Biochemist: The target is the chaperone NapD: MSAQVIQAEQVQEPPLNILGLVVRCVPDQIGPVRQSICALRGAEIHAEDPAGKLVVTLEQLPGEPPIKAIDQIERISGVVSTSLVYHFCDA

The starting minibinder is: SFILEFLKEVLEILVKNPTKEAIDFFETQLKRVQESGGSSSGDSEFTEVLADLVEQFEKIKNQ

The predicted pose of the binder on its target:
Amino acid sequence: MSAQVIQAEQVQEPPLNILGLVVRCVPDQIGPVRQSICALRGAEIHAEDPAGKLVVTLEQLPGEPPIKAIDQIERISGVVSTSLVYHFCDA
Amino acid sequence: SFILEFLKEVLEILVKNPTKEAIDFFETQLKRVQESGGSSSGDSEFTEVLADLVEQFEKIKNQ
């Protein structure tokens, strides 16, 4: 059961497209940036450091272009840059 | 390759902030690479980079 806050009746196959992103933000903005990233559907933060670097994975729906996800993150106040480091392609 | 570059970025974060969540994430990704990534590689460069990442990760875990 995923997190118990998600309605269990909706079982979805995970998308095969997972982006691995490094997000760099202004260090004193890391809290608000973290919150904004966590609000994105399919986003997870796996690591962060005091310099404002965050490791993020983002699950994408089939056919969703990576550039849209990158644009969404770069629009977050405090984000300096986003680098696509890993794109797991379909099987 | 891209996955090794990603792991290098994560490792740099682990050096500065070795949280349990980050350690578990890195280890999971590393195991995926070890299980799936070696076979096309008569490529000794890939294997050497991966071994170096494993070595650095083990040092972090032992701190």

Structural biologist: Every structure and binding outcome here comes from computation rather than measurement.

Biochemist: Is the first mutation, Q29N, predicted to hurt or help binding?

Structural biologist: It helps in the prediction and becomes the incumbent, the design to build on and beat. Neither side chain at this helix 2 position keeps contact with NapD. However, binder E9 gains packing and a backbone hydrogen bond with target K53, so the benefit may be indirect.

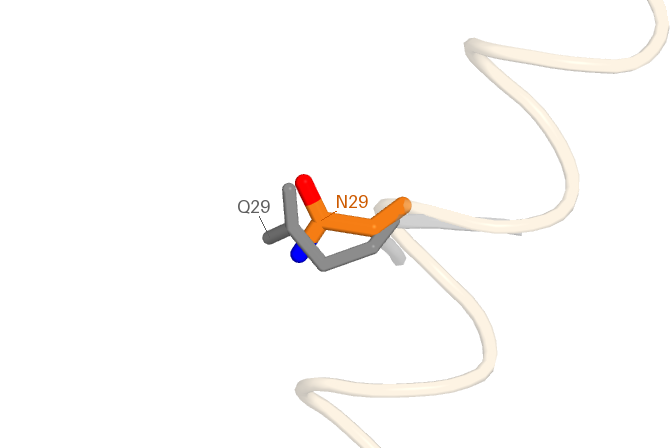
Q29N, with no target residue near enough to draw; close-ups show old side chains in gray, new ones in orange and target residues in blue. Throughout, dashed lines are the polar contacts of just the one model drawn; a bond that most other predictions lack is treated as absent in the text.

Biochemist: Does a variant with E21D and F25A bind more tightly than the incumbent in the model?

Structural biologist: No, it is predicted to bind far less tightly. In the incumbent's helix 2, E21 grazes target H46, while F25 rests against target H46 and T57. The variant cannot be placed reliably. Losing the ring is a plausible cause, but this step doesn't separate the mutations.

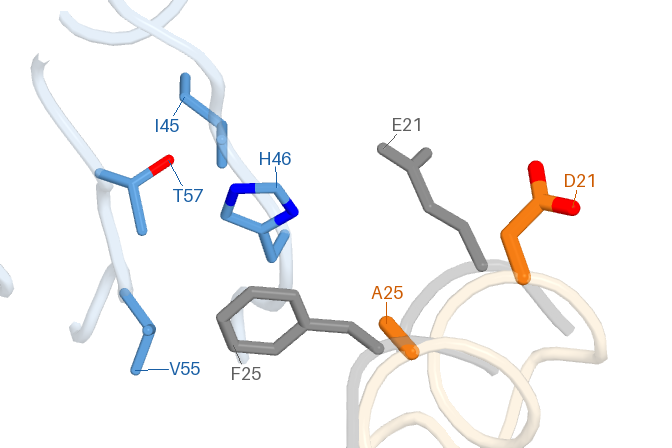
F25A and E21D laid onto the earlier design's pose, with target I45, H46, V55 and T57.

Biochemist: Is F25W expected to bind less well?

Structural biologist: Yes, predicted binding is much weaker. Phenylalanine's fit against target H46 and T57 gives way to an uncertain docking. Tryptophan is aromatic but larger, which suggests that the ring's dimensions matter here.

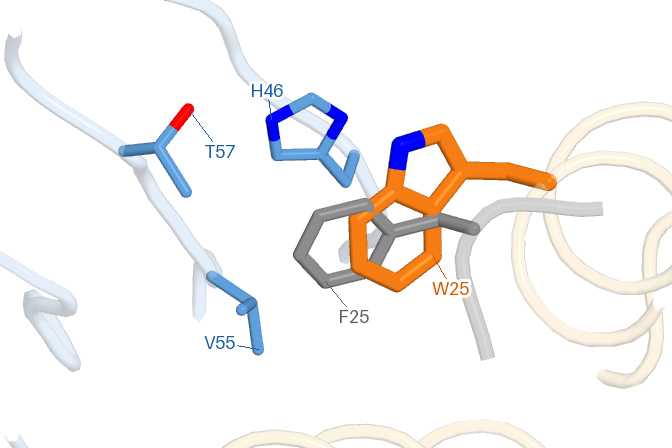
F25W with target H46, V55 and T57.

Biochemist: In helix 1, should I13E hurt or help?

Structural biologist: It hurts badly in the model. Binder I13 lies against target A47, E48, D49, K53 and V55, and with glutamate no convincing complex emerges. Swapping a hydrocarbon for a negative charge probably costs hydrophobic packing and invites repulsion from the acidic neighbours.

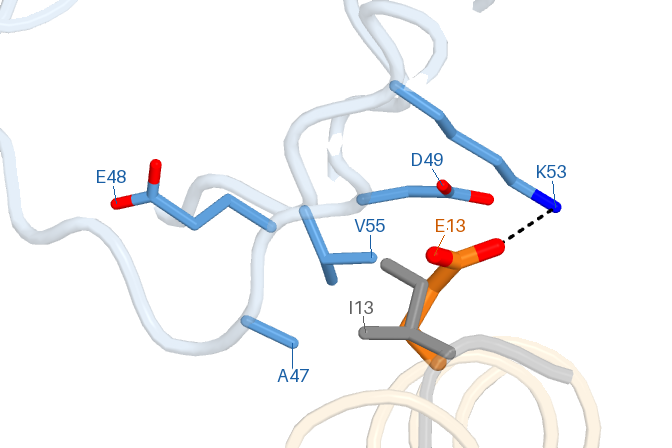
I13E with target A47, E48, D49, K53 and V55.

Biochemist: Do F2M and I13V together tighten predicted binding?

Structural biologist: Yes, the computed binding is tighter, and both join Q29N in the incumbent. Binder F2 only brushes target V85 and Y86, whereas flexible M2 settles against Y86. Binder V13 keeps isoleucine's contacts with target A47, E48, K53 and V55, giving up D49. Either mutation, or both, could be responsible.

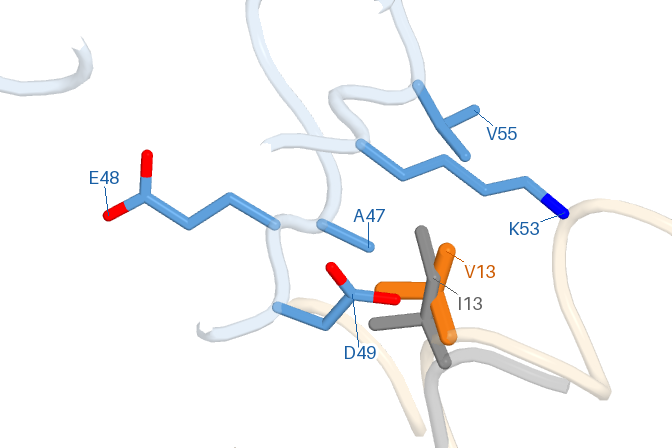
I13V with target A47, E48, D49, K53 and V55.

Biochemist: Does F25H fare worse than this new incumbent?

Structural biologist: Yes, far worse in predicted binding. Histidine packs and hydrogen-bonds with target E44 and H46 but loses T57. Binder F6 and E9 gain contacts, while binder V13, K16 and A22 lose their packing against target V55, D49 and A47 respectively. The new polar bonds apparently fail to repay the rearranged packing.

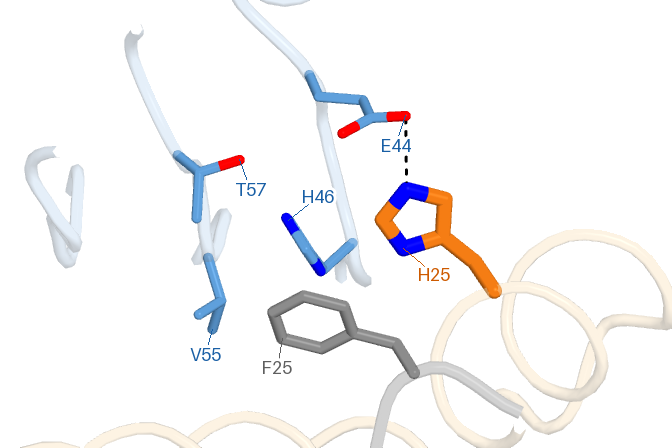
F25H with target E44, H46, V55 and T57.

Biochemist: Does E5A hurt or help modelled binding?

Structural biologist: Neither; the prediction is about the same, so the incumbent keeps E5. Glutamate and alanine both just skim target V85 from helix 1, suggesting that this charge contributes little.

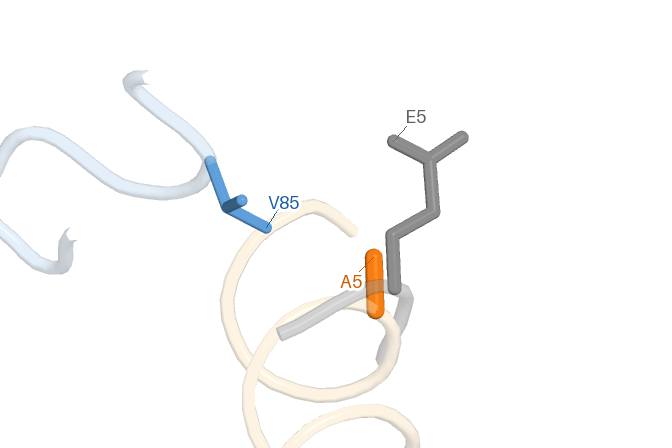
E5A with target V85.

Biochemist: Is E12D expected to bind more tightly?

Structural biologist: No, about as tightly in the model, and E12 stays. The shorter aspartate preserves the salt bridge from helix 1 to target K53. It also sits near the like charge of target D49, with no evident net cost.

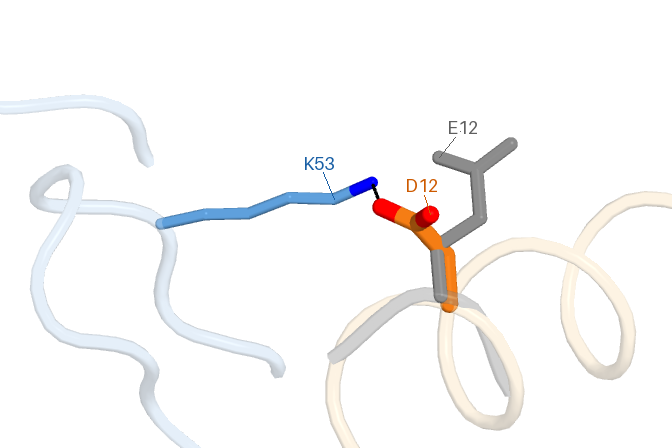
E12D with target K53.

Biochemist: Does E21L weaken predicted binding?

Structural biologist: Yes, it is computed to bind less well. Binder E21 has only a glancing contact with target H46, and leucine is similarly marginal against target I45 and H46. These contacts don't explain the loss.

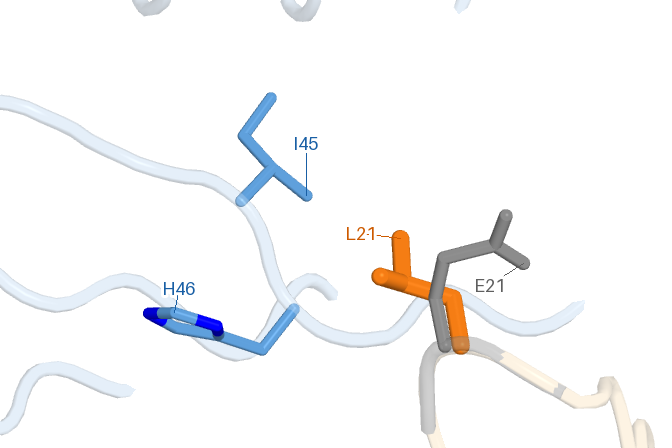
E21L with target I45 and H46.

Biochemist: Would E9R with F25Y hurt or help?

Structural biologist: The pair greatly hurts predicted binding. Binder E9, in helix 1, forms salt bridges with target R24 and K53. Arginine loses these and lies against target V22 and V85, while binder Y25 keeps target H46 but loses T57. Binder V10 also leaves target V55, and binder E12 loses its bridge to K53. Charge reversal and the added hydroxyl could each contribute.

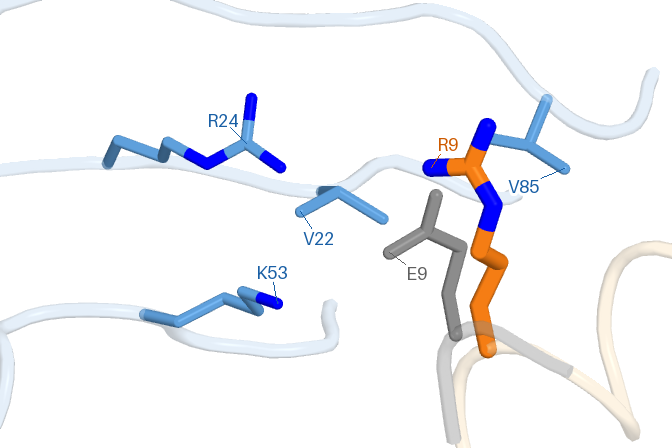
E9R with target V22, R24, K53 and V85.

Biochemist: Does I3Y give a tighter modelled complex?

Structural biologist: No, it is predicted to bind less tightly. Near the start of helix 1, both isoleucine and tyrosine lean on target Y86. The ring finds no new partner, and the contacts leave the decline unexplained.

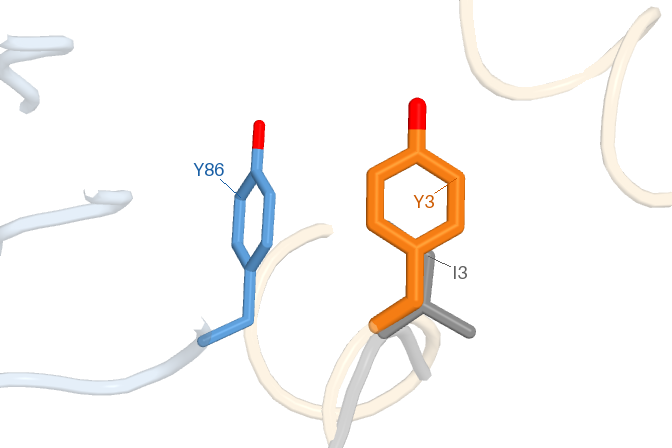
I3Y with target Y86.

Biochemist: Should F6Y with F25T bind less well than the incumbent?

Structural biologist: Yes, far less well by prediction. Binder F6, in helix 1, nestles among target G20, V55, T57, V85 and Y86, where glycine's lack of a side chain probably makes room for it. The variant has no dependable placement. A hydroxyl may suit that largely nonpolar patch poorly, but the binder also loses its ring against target H46 and T57, so the cause is unresolved.

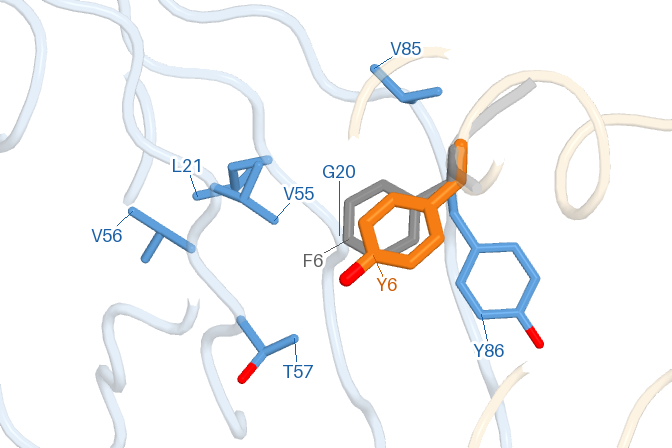
F6Y laid onto the earlier design's pose, with target residues including G20, V55, T57, V85 and Y86.

Biochemist: Does E9K on its own hurt or help?

Structural biologist: It hurts predicted binding. Lysine touches target V22 and V85, but glutamate's salt bridges to target R24 and K53 disappear. A positive side chain seems a poor match for that basic pair.

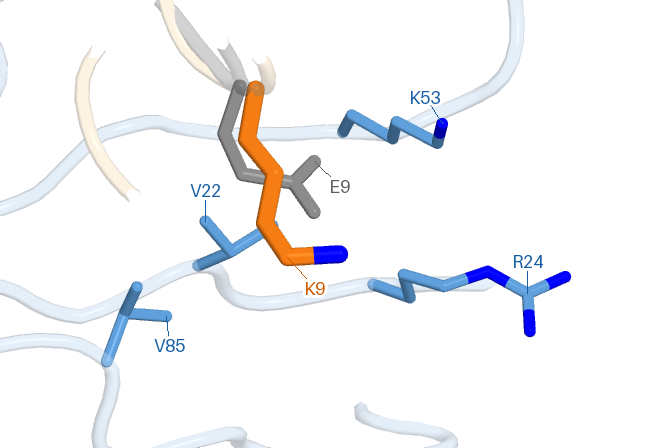
E9K with target V22, R24, K53 and V85.

Biochemist: Is tighter binding predicted for N17R with F25H?

Structural biologist: No, the prediction is much weaker binding. Binder N17, in a loop, hydrogen-bonds to the backbone of target E48, and binder F25 covers target H46 and T57. The variant's docking is uncertain. Since F25H alone already does badly, this step says little about arginine.

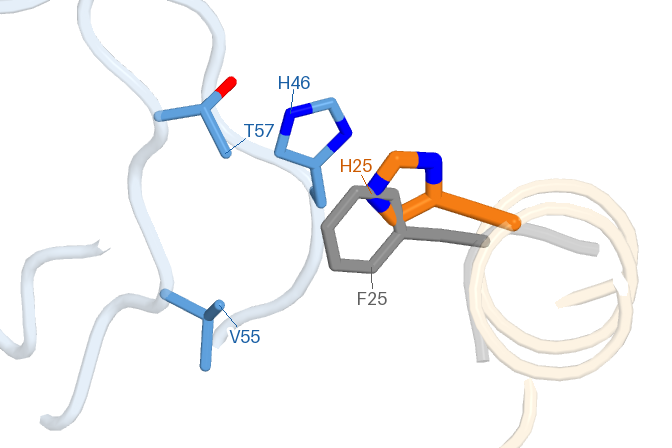
F25H laid onto the earlier design's pose, with target H46, V55 and T57.

Biochemist: Does V10Y bind less well in the model?

Structural biologist: Yes, modelled binding drops. Binder V10, in helix 1, meets target V55, and tyrosine keeps that contact while reaching target A47 too. Touching more is not necessarily fitting better; the large ring may be awkward to accommodate.

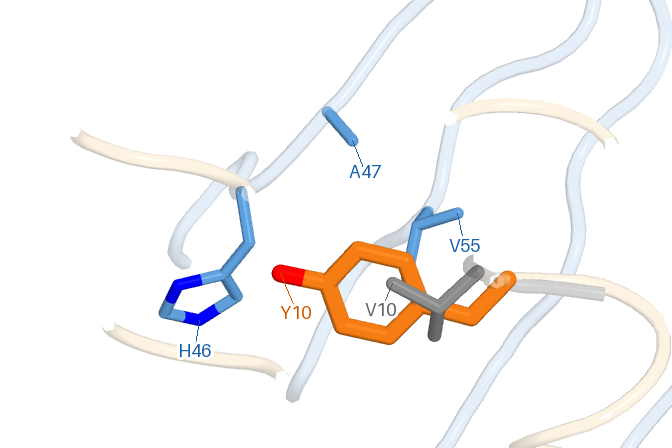
V10Y with target H46, A47 and V55.

Biochemist: And V13M, does it hurt or help?

Structural biologist: It hurts severely in the prediction. Valine tucks against target A47, E48, K53 and V55, whereas methionine yields no trustworthy arrangement. Both valine and isoleucine dock here, so a compact, beta-branched shape may matter as well as hydrophobicity.

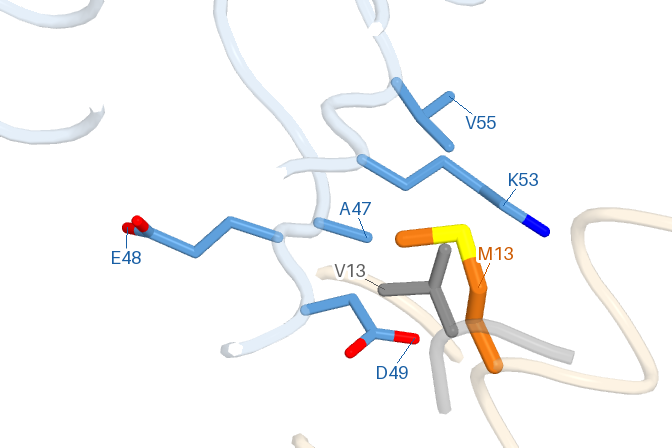
V13M with target A47, E48, D49, K53 and V55.

Biochemist: Are F6W and V13Y together expected to tighten binding?

Structural biologist: No, computed binding is far weaker. The incumbent sets F6 over target G20 and V13 beside target A47, but the variant has no clear seat on NapD. Both replacements are bulkier, so crowding is plausible, though neither can be singled out.

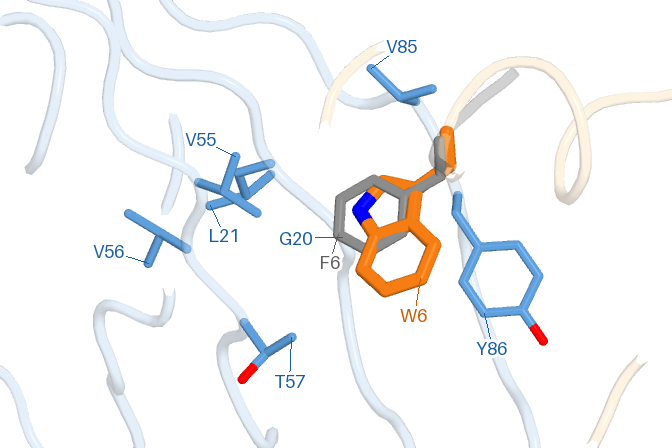
F6W laid onto the earlier design's pose, with target residues including G20, V55, T57, V85 and Y86.

Biochemist: Is E9D predicted to bind less well?

Structural biologist: Yes, the predicted loss is large. Aspartate retains the salt bridges to target R24 and K53 and the contact with V22, but no longer packs against K53. Glutamate's extra methylene may allow better geometry. Charge alone seems insufficient, though the contacts don't explain why aspartate costs more than lysine.

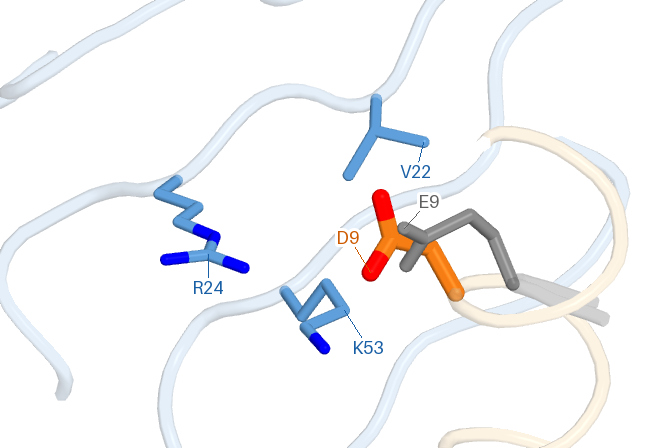
E9D with target V22, R24 and K53.

Biochemist: Does V10I hurt or help?

Structural biologist: It helps predicted binding and enters the incumbent. Isoleucine rests on target V55 as valine does, while binder V13 loses its contact with V55. A little extra hydrocarbon may fill the space better without tyrosine's bulk, although the contacts alone don't establish that.

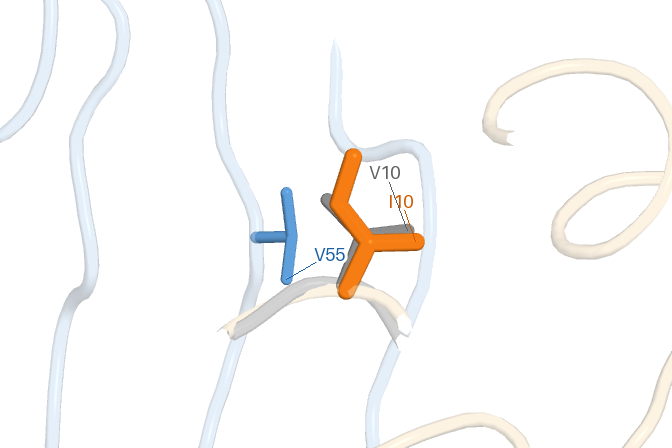
V10I with target V55.

Biochemist: Which design comes out best overall?

Structural biologist: The one carrying F2M, V10I, I13V and Q29N, which has a confidently modelled interface and is predicted to bind far better than the start: SMILEFLKEILEVLVKNPTKEAIDFFETNLKRVQESGGSSSGDSEFTEVLADLVEQFEKIKNQ

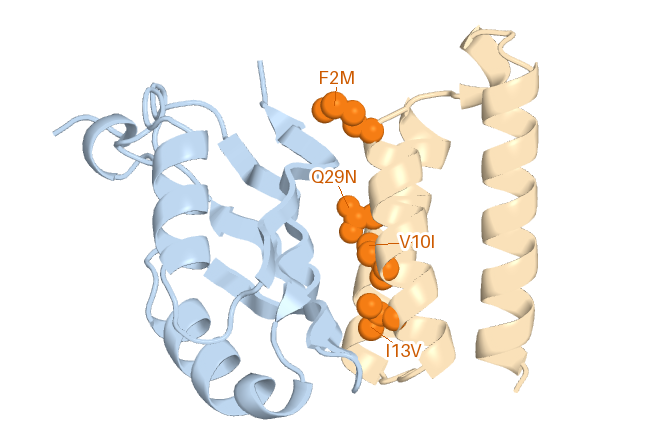
The final complex, with NapD in pale blue, the binder in pale orange and side chains that differ from the start as orange spheres.

Biochemist: So what does NapD want from a binder?

Structural biologist: The predictions favor closely sized nonpolar side chains laid across its strands. That means phenylalanine at binder position 6, over target G20, V55, V85 and Y86, and at binder position 25, against target H46 and T57. The evidence is firmer for 25, since 6 changes only alongside other mutations. Beta-branched residues suit binder positions 10 and 13, with I10 on target V55 and V13 against target A47, E48 and K53. Binder M2 and I3 meet target Y86, and binder A22 meets target A47.

Among polar residues, they favor glutamate at binder position 9, reaching target R24 and K53, while either acid at position 12 can pair with K53. Binder K16 and N17 lie against target D49, with N17 also bonding to the backbone of target E48. Asparagine is preferred to glutamine at binder position 29, apparently indirectly.

The predictions argue against shortening or reversing the charge of binder E9, tyrosine at 3 or 10, glutamate or methionine at 13, leucine at 21, and tryptophan or histidine at 25. At the heart of this interface, they favor matching a side chain's length and shape as well as its chemistry.